Client: My binder covers a helix and the neighbouring loops on a LytTR family transcriptional regulator.

The target sequence is: MKNFTTIIVDDESHAIRTLQAQLVWTELPIEVMATATSVNVAREVLKKHQPDFLFLDVKMPVKGGFDLFHEIDLSGIEVIFITAHDEFALKAFKHQAAGYLMKPVITDELRDLLEKLMQKRWPTERTQYLLTDGKDGMTRIAFDEILYVKSDGPHSEIFMSDGKKVTLNKLLKELEVQLGRQFYRLHHQYLVNLRKVAEVSKGRNAEAVLYDGTKLPVSRSKKAEFYAAFESFA

The starting minibinder, 83 residues long, is: DKREEEARTILQLMRMFIDRVENGRDFRREELHDRFFKFVSELVKDYLENSDDEELKEAVEELYEKFKEAYEESKRRFRRRRR

Predicted complex (target, then binder):
Amino acid sequence: MKNFTTIIVDDESHAIRTLQAQLVWTELPIEVMATATSVNVAREVLKKHQPDFLFLDVKMPVKGGFDLFHEIDLSGIEVIFITAHDEFALKAFKHQAAGYLMKPVITDELRDLLEKLMQKRWPTERTQYLLTDGKDGMTRIAFDEILYVKSDGPHSEIFMSDGKKVTLNKLLKELEVQLGRQFYRLHHQYLVNLRKVAEVSKGRNAEAVLYDGTKLPVSRSKKAEFYAAFESFA
Amino acid sequence: DKREEEARTILQLMRMFIDRVENGRDFRREELHDRFFKFVSELVKDYLENSDDEELKEAVEELYEKFKEAYEESKRRFRRRRR
């Protein structure tokens, strides 16, 4: 996964340090390349650096985050506004901002927003693999080598394109998070690689048919969403 | 109040770290572990120096001692993994 960069702009040094700690806590591959406590300092930093993300406090003395947004070309930068007031952030910049965070910044919300934005910039199908830790060492399993995953009690069984099966001591819900949007939970017992689905049968007893001929059941409650996921993946 | 909300954020960060260490879930990289400890310790020290709320300061100080103990426990585990 690519290492991302960010700049944090907030007039309170305490707020900058808090966000830095929270970013470390997320363990996301993000490096803080610079910080600024004013719009003027931020402008000079942005002349020298092109970050992937910019955390920008809305209210600062003299000039706020909206002033910076209007004063400099932030094209190619995912701008995340930080605000104490809902009405303020939503009125001016919701169509152009990558996201918004309310003060006090909640670590889980920060992680969820960043994970979403990172997936938009780095599509999962090209660079994704699953790391496994076995008794003989670590192994990388490319997402494209996986057909589907089946629940087996406290374990999950990964069914590979080459016919091999790998058992992991992880719940299906944990793997669902790790495998991301390329995979879909079409049944409480199954997680399928959307890239490997050749056909989807219609009707009451819907099935996903994989390129190798494997048939997987689709839960009735998941049917409409699964069809949409299959269509958009093509 | 900003100072009260600041204290609650600091307490939450320390509790999260202590819970992670107690459940054996250290950061994957020692560098991240050290940076988190540094940033939170700086927040604690700044809060203790500038707050007038003796009750919250006492709570922050008490948890900070446990936070430091958790940090040392995690450091010992990183040393064992390097062998």

What does that surface offer?

Consultant: The target helix runs from polar H14, R17, T18 and Q20 to hydrophobic A21, V24 and W25, followed by acidic E27 in a loop. The binder covers it with its first two helices and their connecting loop. All structures and outcomes here are computed, not measured.

Client: Imagine a binder differing only by E6S+D46H. How would its affinity compare?

Consultant: Its predicted affinity is far lower. Binder E6, in helix 1, rests against target H14, while D46 in helix 2 has no lasting contact. The mutant cannot be placed reliably, so contacts don't reveal which substitution is responsible.

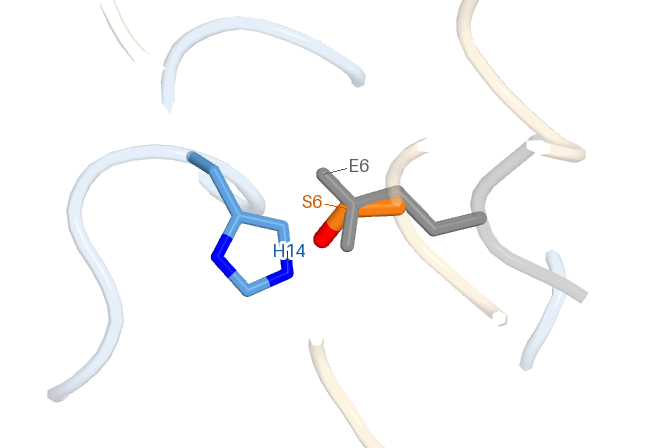
E6S beside target H14, with the old side chain gray, the new one orange and target residues blue. Here and below, any dashes link polar atoms that lie close in one sampled model; the discussion ignores those that don't recur across predictions.

Client: Assume F39H+L43Q is introduced. Is binding predicted to drop?

Consultant: Yes, it's predicted to drop. In binder helix 2, H39 keeps target Q20 and A21 but loses V24. Binder Q43 gains a hydrogen bond to target T18 but loses H14. The polar replacements probably give up more packing than that bond repays.

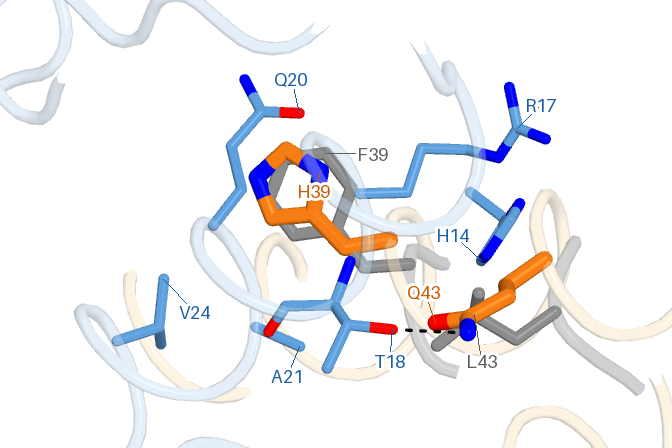
L43Q+F39H with target H14, R17, T18, Q20, A21 and V24.

Client: If the R20Q+R28L mutant were made, would it lose grip?

Consultant: Yes, its modelled grip loosens greatly, leaving no dependable pose. Binder R20, in helix 1, lies against target W25 and forms a salt bridge with E27, which also hydrogen-bonds to the binder loop at R28 through a backbone contact. Removing two positive charges near that acid may be the cost.

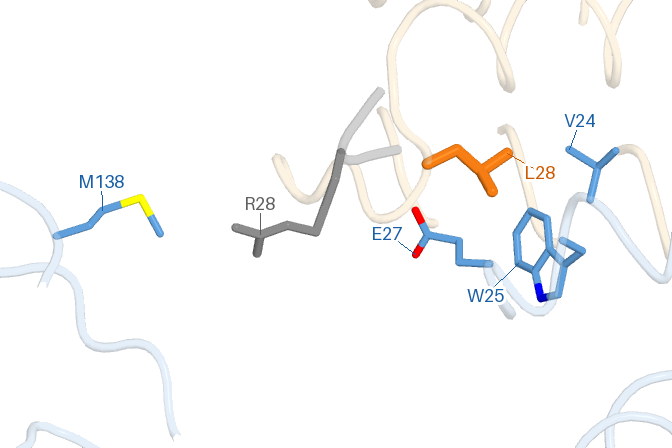
R28L, laid onto the earlier pose, with target V24, W25, E27 and M138.

Client: How does E5P+R20L stack up against the parent sequence?

Consultant: Far behind in predicted binding, with no clear placement. Binder E5 normally touches target P104. Proline could disturb helix 1, and leucine cannot reproduce the binder's R20 salt bridge, so either could contribute.

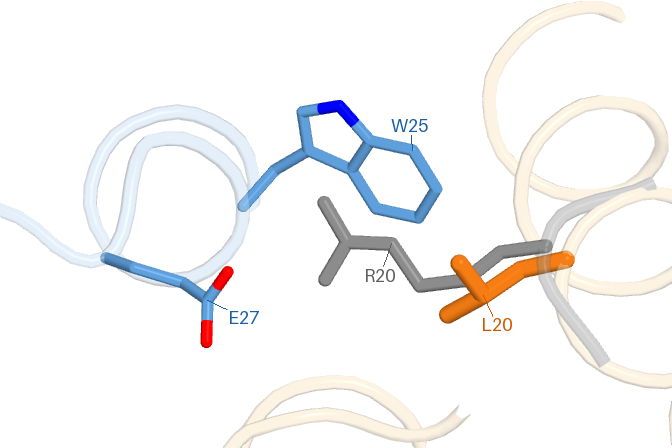
R20L with target W25 and E27.

Client: Is F39M+E42R neutral as far as binding goes?

Consultant: Yes, it's predicted to be about neutral. Binder M39 still covers target Q20, A21 and V24, suggesting that a flexible hydrophobic chain can replace the ring. Binder position 42 loses target R17, while other contacts come and go. The parent sequence stays.

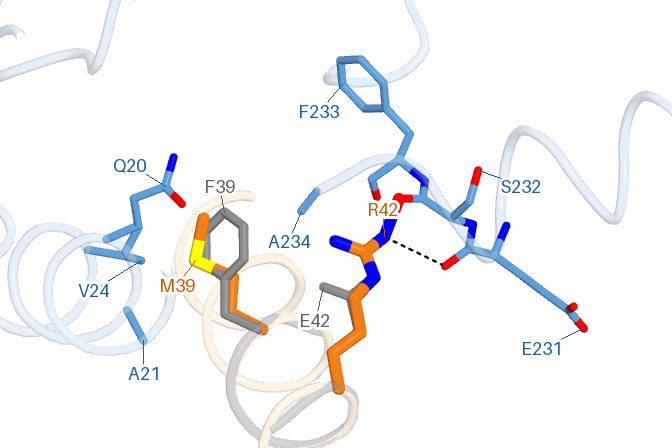
F39M+E42R, with the old binder laid onto the new pose, near target Q20, A21, V24 and E231 to A234.

Client: Picture the parent sequence with only F17K+E42D changed. How would affinity compare?

Consultant: It's expected to be much lower, and the pose is uncertain. Binder F17, in helix 1, meets target W25, and lysine is probably a poor substitute in that aromatic pairing. Shortening binder E42 beside target R17 could also matter.

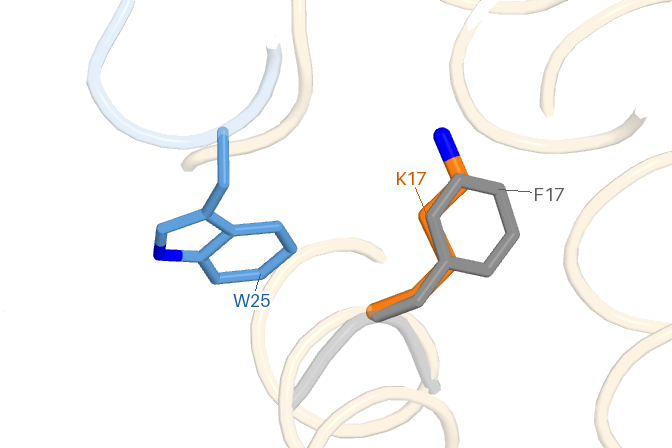
F17K, laid onto the earlier pose, beside target W25.

Client: Suppose L32V+F36L+F39L goes in. Does predicted binding fall?

Consultant: Yes, it's predicted to fall steeply, with no trustworthy pose. These binder helix 2 residues together cover target Q20, A21, V24 and W25. All remain hydrophobic but shrink, which suggests that size and shape matter here too.

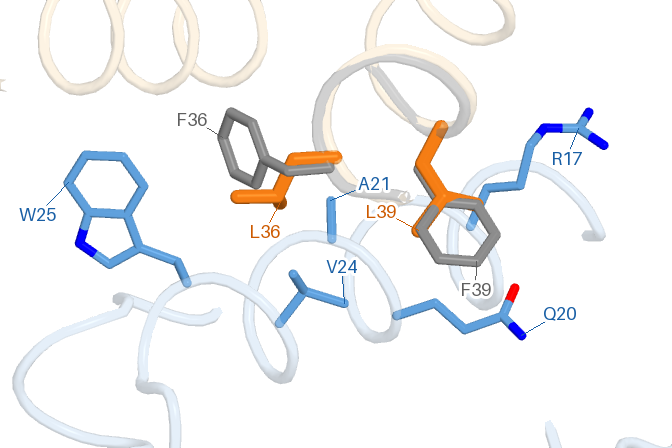
F39L+F36L, laid onto the earlier pose, with target R17, Q20, A21, V24 and W25.

Client: Would E6D+F36I+F39S lose grip on the target?

Consultant: Yes, its computed grip is far looser, and no convincing pose emerges. Both binder rings around target A21 disappear, and the acid beside target H14 shortens. Lost hydrophobic coverage is a plausible cause, though no substitution is isolated.

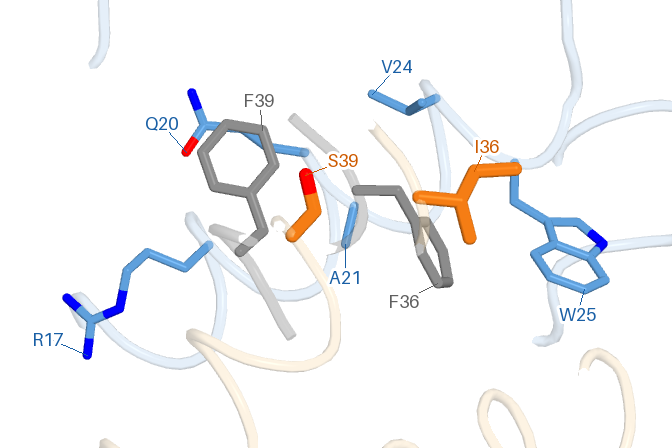
F39S+F36I with target R17, Q20, A21, V24 and W25.

Client: Where does T9D+D26V+L32N stand against the parent sequence?

Consultant: Ahead in predicted binding, so it becomes the parent sequence. In helix 1, binder T9 only grazes the target, whereas D9 hydrogen-bonds to target H14 and rests on T18. Binder N32 keeps target V24 and adds a hydrogen bond to E27, which also gains a backbone hydrogen bond with binder R29. Binder V26, in the loop, makes no steady contact. The new polar pairings plausibly outweigh some packing lost elsewhere.

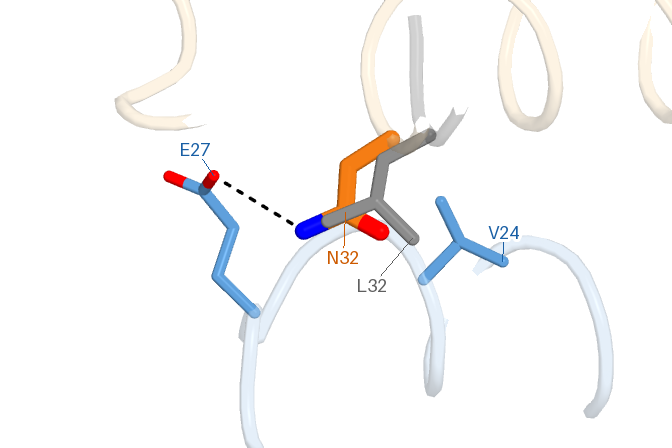
L32N with target V24 and E27.

Client: Is D9E+R28Y+L43Q a neutral change?

Consultant: No, it's predicted to be detrimental. Binder E9 hydrogen-bonds to target H14 and T18, and binder Y28 reaches target T139, R140, I141 and E145. Binder Q43 again bonds to target T18, but it and binder I10 lose target H14. Both L43Q mutants fare worse, hinting that packing there outweighs added hydrogen bonds.

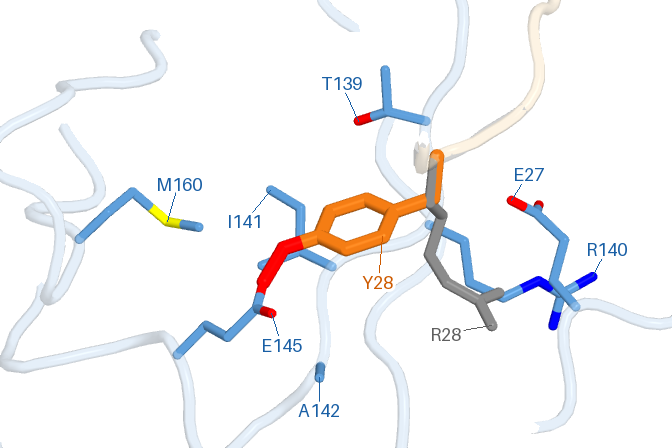
R28Y, with the old binder laid onto the new pose, near target E27, T139, R140, I141 and E145.

Client: Imagine changing only F27L+F39I. How would affinity compare?

Consultant: Predicted affinity is far higher, and this becomes the parent sequence. Binder L27 keeps the loop's contacts with target W25 and E27. Binder I39 retains target Q20 and A21 but trades V24 for R17 as the pose shifts. The smaller side chains may let the binder seat better, though neither can be credited alone.

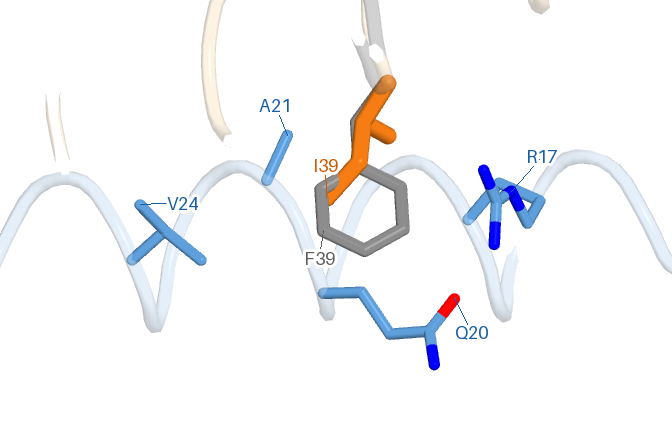
F39I, with the old binder laid onto the new pose, near target R17, Q20, A21 and V24.

Client: Assume E6Q+V40Y is introduced. Is binding expected to drop?

Consultant: Yes, a large drop is predicted, with no reliable pose. Binder V40, in helix 2, just brushes target A21, and a bulky tyrosine may not fit there. The substitution beside target H14 cannot be excluded on this mutant alone.

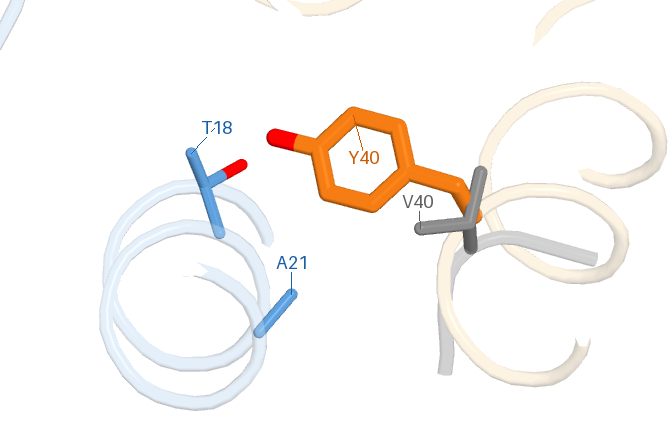
V40Y with target T18 and A21.

Client: If E6S+N32K+R35L were made, would its grip loosen?

Consultant: No, its modelled grip stays about the same. Binder S6 still touches target H14, and binder K32 and L35 still meet target V24. Target E27 loses its hydrogen bonds with binder positions 32 and 29 but gains a salt bridge with binder R20, which may compensate. The parent sequence stays.

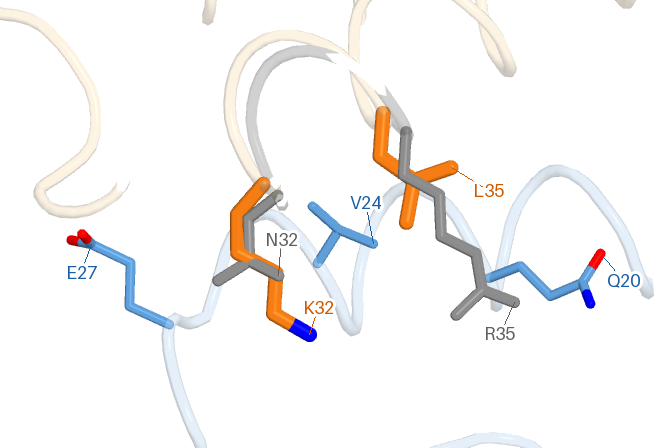
N32K+R35L with target Q20, V24 and E27.

Client: How does E6S+R80L stack up?

Consultant: Roughly level in predicted binding, and it isn't kept. Binder S6 retains target H14, while position 80 in helix 3 loses its backbone hydrogen bond to target K202, apparently at little cost. Tolerance of E6S points toward D46H in the earlier pair, although the parent sequence differs.

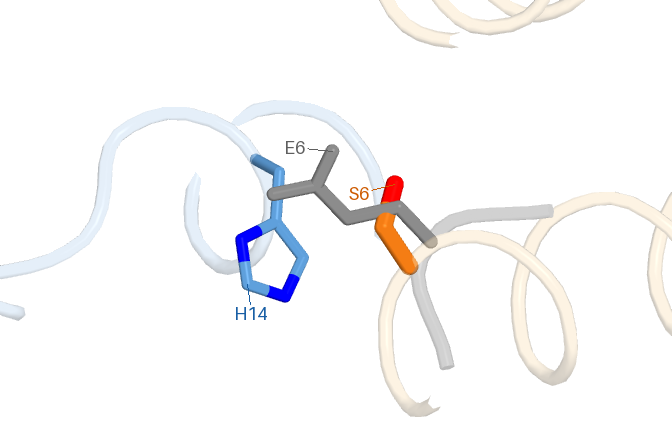
E6S beside target H14.

Client: Is E6Q+R28K+R35E neutral for binding?

Consultant: Yes, neutral by prediction, so the parent sequence stands. Binder Q6 keeps target H14, and binder E35 keeps target V24 despite the reversed charge. Binder K28 loses target F230 but preserves the backbone bond to E27. This makes V40Y the likelier cause of the E6Q+V40Y drop.

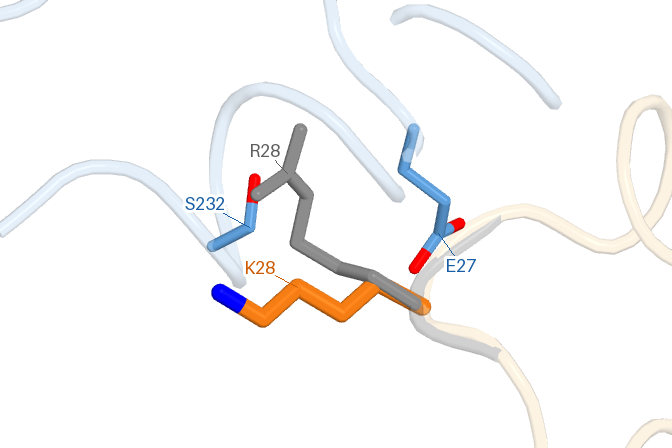
R28K, with the old binder laid onto the new pose, near target E27 and S232.

Client: Consider a version differing only by E6N+F36Y. How would its affinity compare?

Consultant: Predicted affinity is comparable, and it isn't carried forward. Binder N6 keeps target H14, and binder Y36 keeps target A21 and W25, probably because the ring is preserved. Binder L13 gains target T18 and A21 without evident benefit.

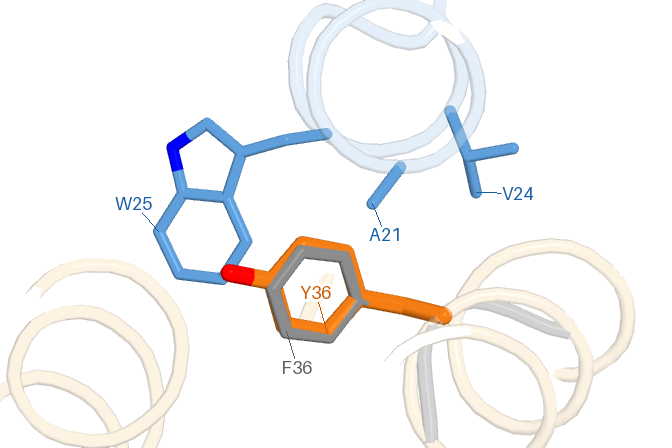
F36Y, with the old binder laid onto the new pose, near target A21, V24 and W25.

Client: Suppose R25E+R28K is introduced. Is binding predicted to drop?

Consultant: No, it's predicted to stay level, leaving the parent sequence in place. Binder loop position 25 loses its salt bridge with target E199, which therefore seems dispensable. Binder K28 again keeps target E27 and lets go of F230.

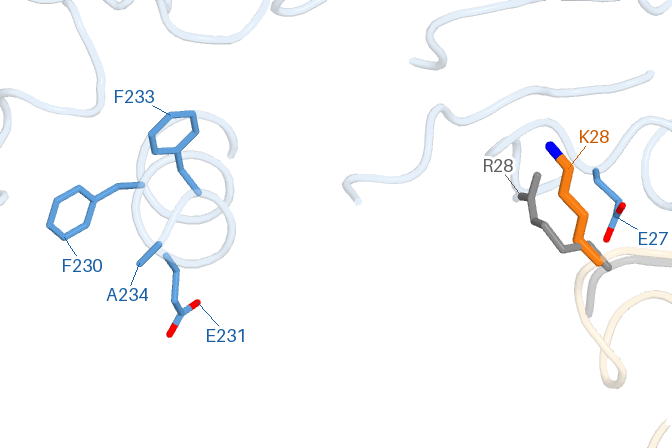
R28K with target E27, F230, E231, F233 and A234.

Client: Would the M16I+I39V mutant lose grip?

Consultant: Yes, its predicted grip loosens greatly. Binder I16, in helix 1, still touches target W25, but binder V39 loses target Q20, and binder N32 loses its packing against target E27. Valine may be too short, or branched isoleucine may fit the tryptophan poorly. These modest contact changes don't fully explain so large a drop.

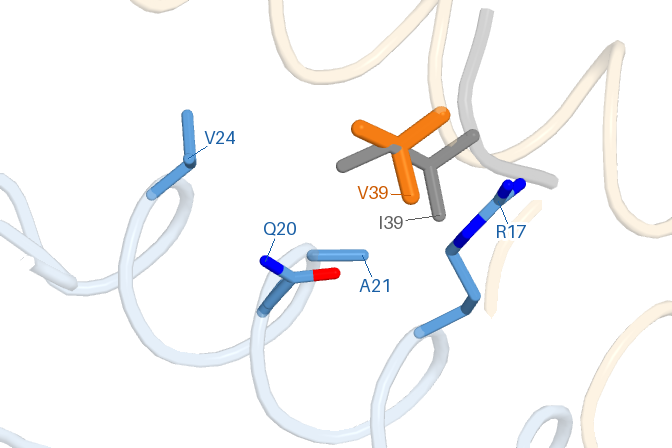
I39V with target R17, Q20, A21 and V24.

Client: Which design comes out best overall?

Consultant: The one carrying T9D+D26V+F27L+L32N+F39I, with a confidently modelled interface and far better predicted binding than the start.

Its sequence is: DKREEEARDILQLMRMFIDRVENGRVLRREENHDRFFKIVSELVKDYLENSDDEELKEAVEELYEKFKEAYEESKRRFRRRRR

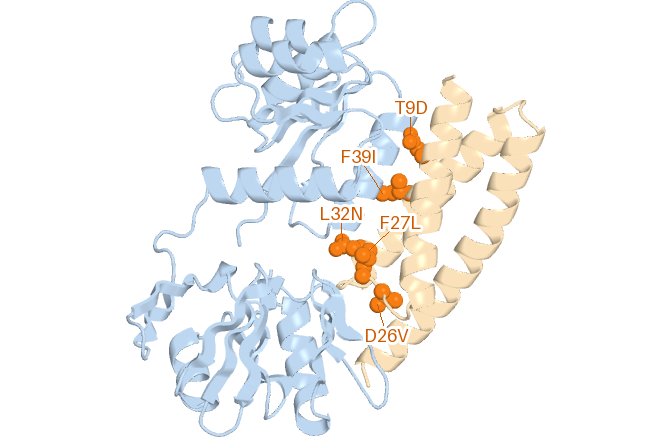
The whole final complex, with the target pale blue, the binder pale orange and side chains that differ from the start as orange spheres.

Client: What does this target want from a binder?

Consultant: The predictions favor hydrophobic coverage of target W25 by binder M16, F17, L27 and an aromatic residue at 36, with R20 alongside. Along the target helix, they favor isoleucine at binder 39, paired with L27, and leucine at 43. At the edges, they favor hydrogen bonds from binder D9 to target H14, and from binder N32 and the loop backbone to target E27. Binder positions 6, 25, 35 and 80 appear tolerant, and 28 accepts lysine.

They argue against shrinking binder 36 and 39 together, and against mutants that remove R20 or put lysine at 17, tyrosine at 40 or glutamine at 43, as well as M16I+I39V. Since the substitutions come in groups, each preference at a single position remains an inference.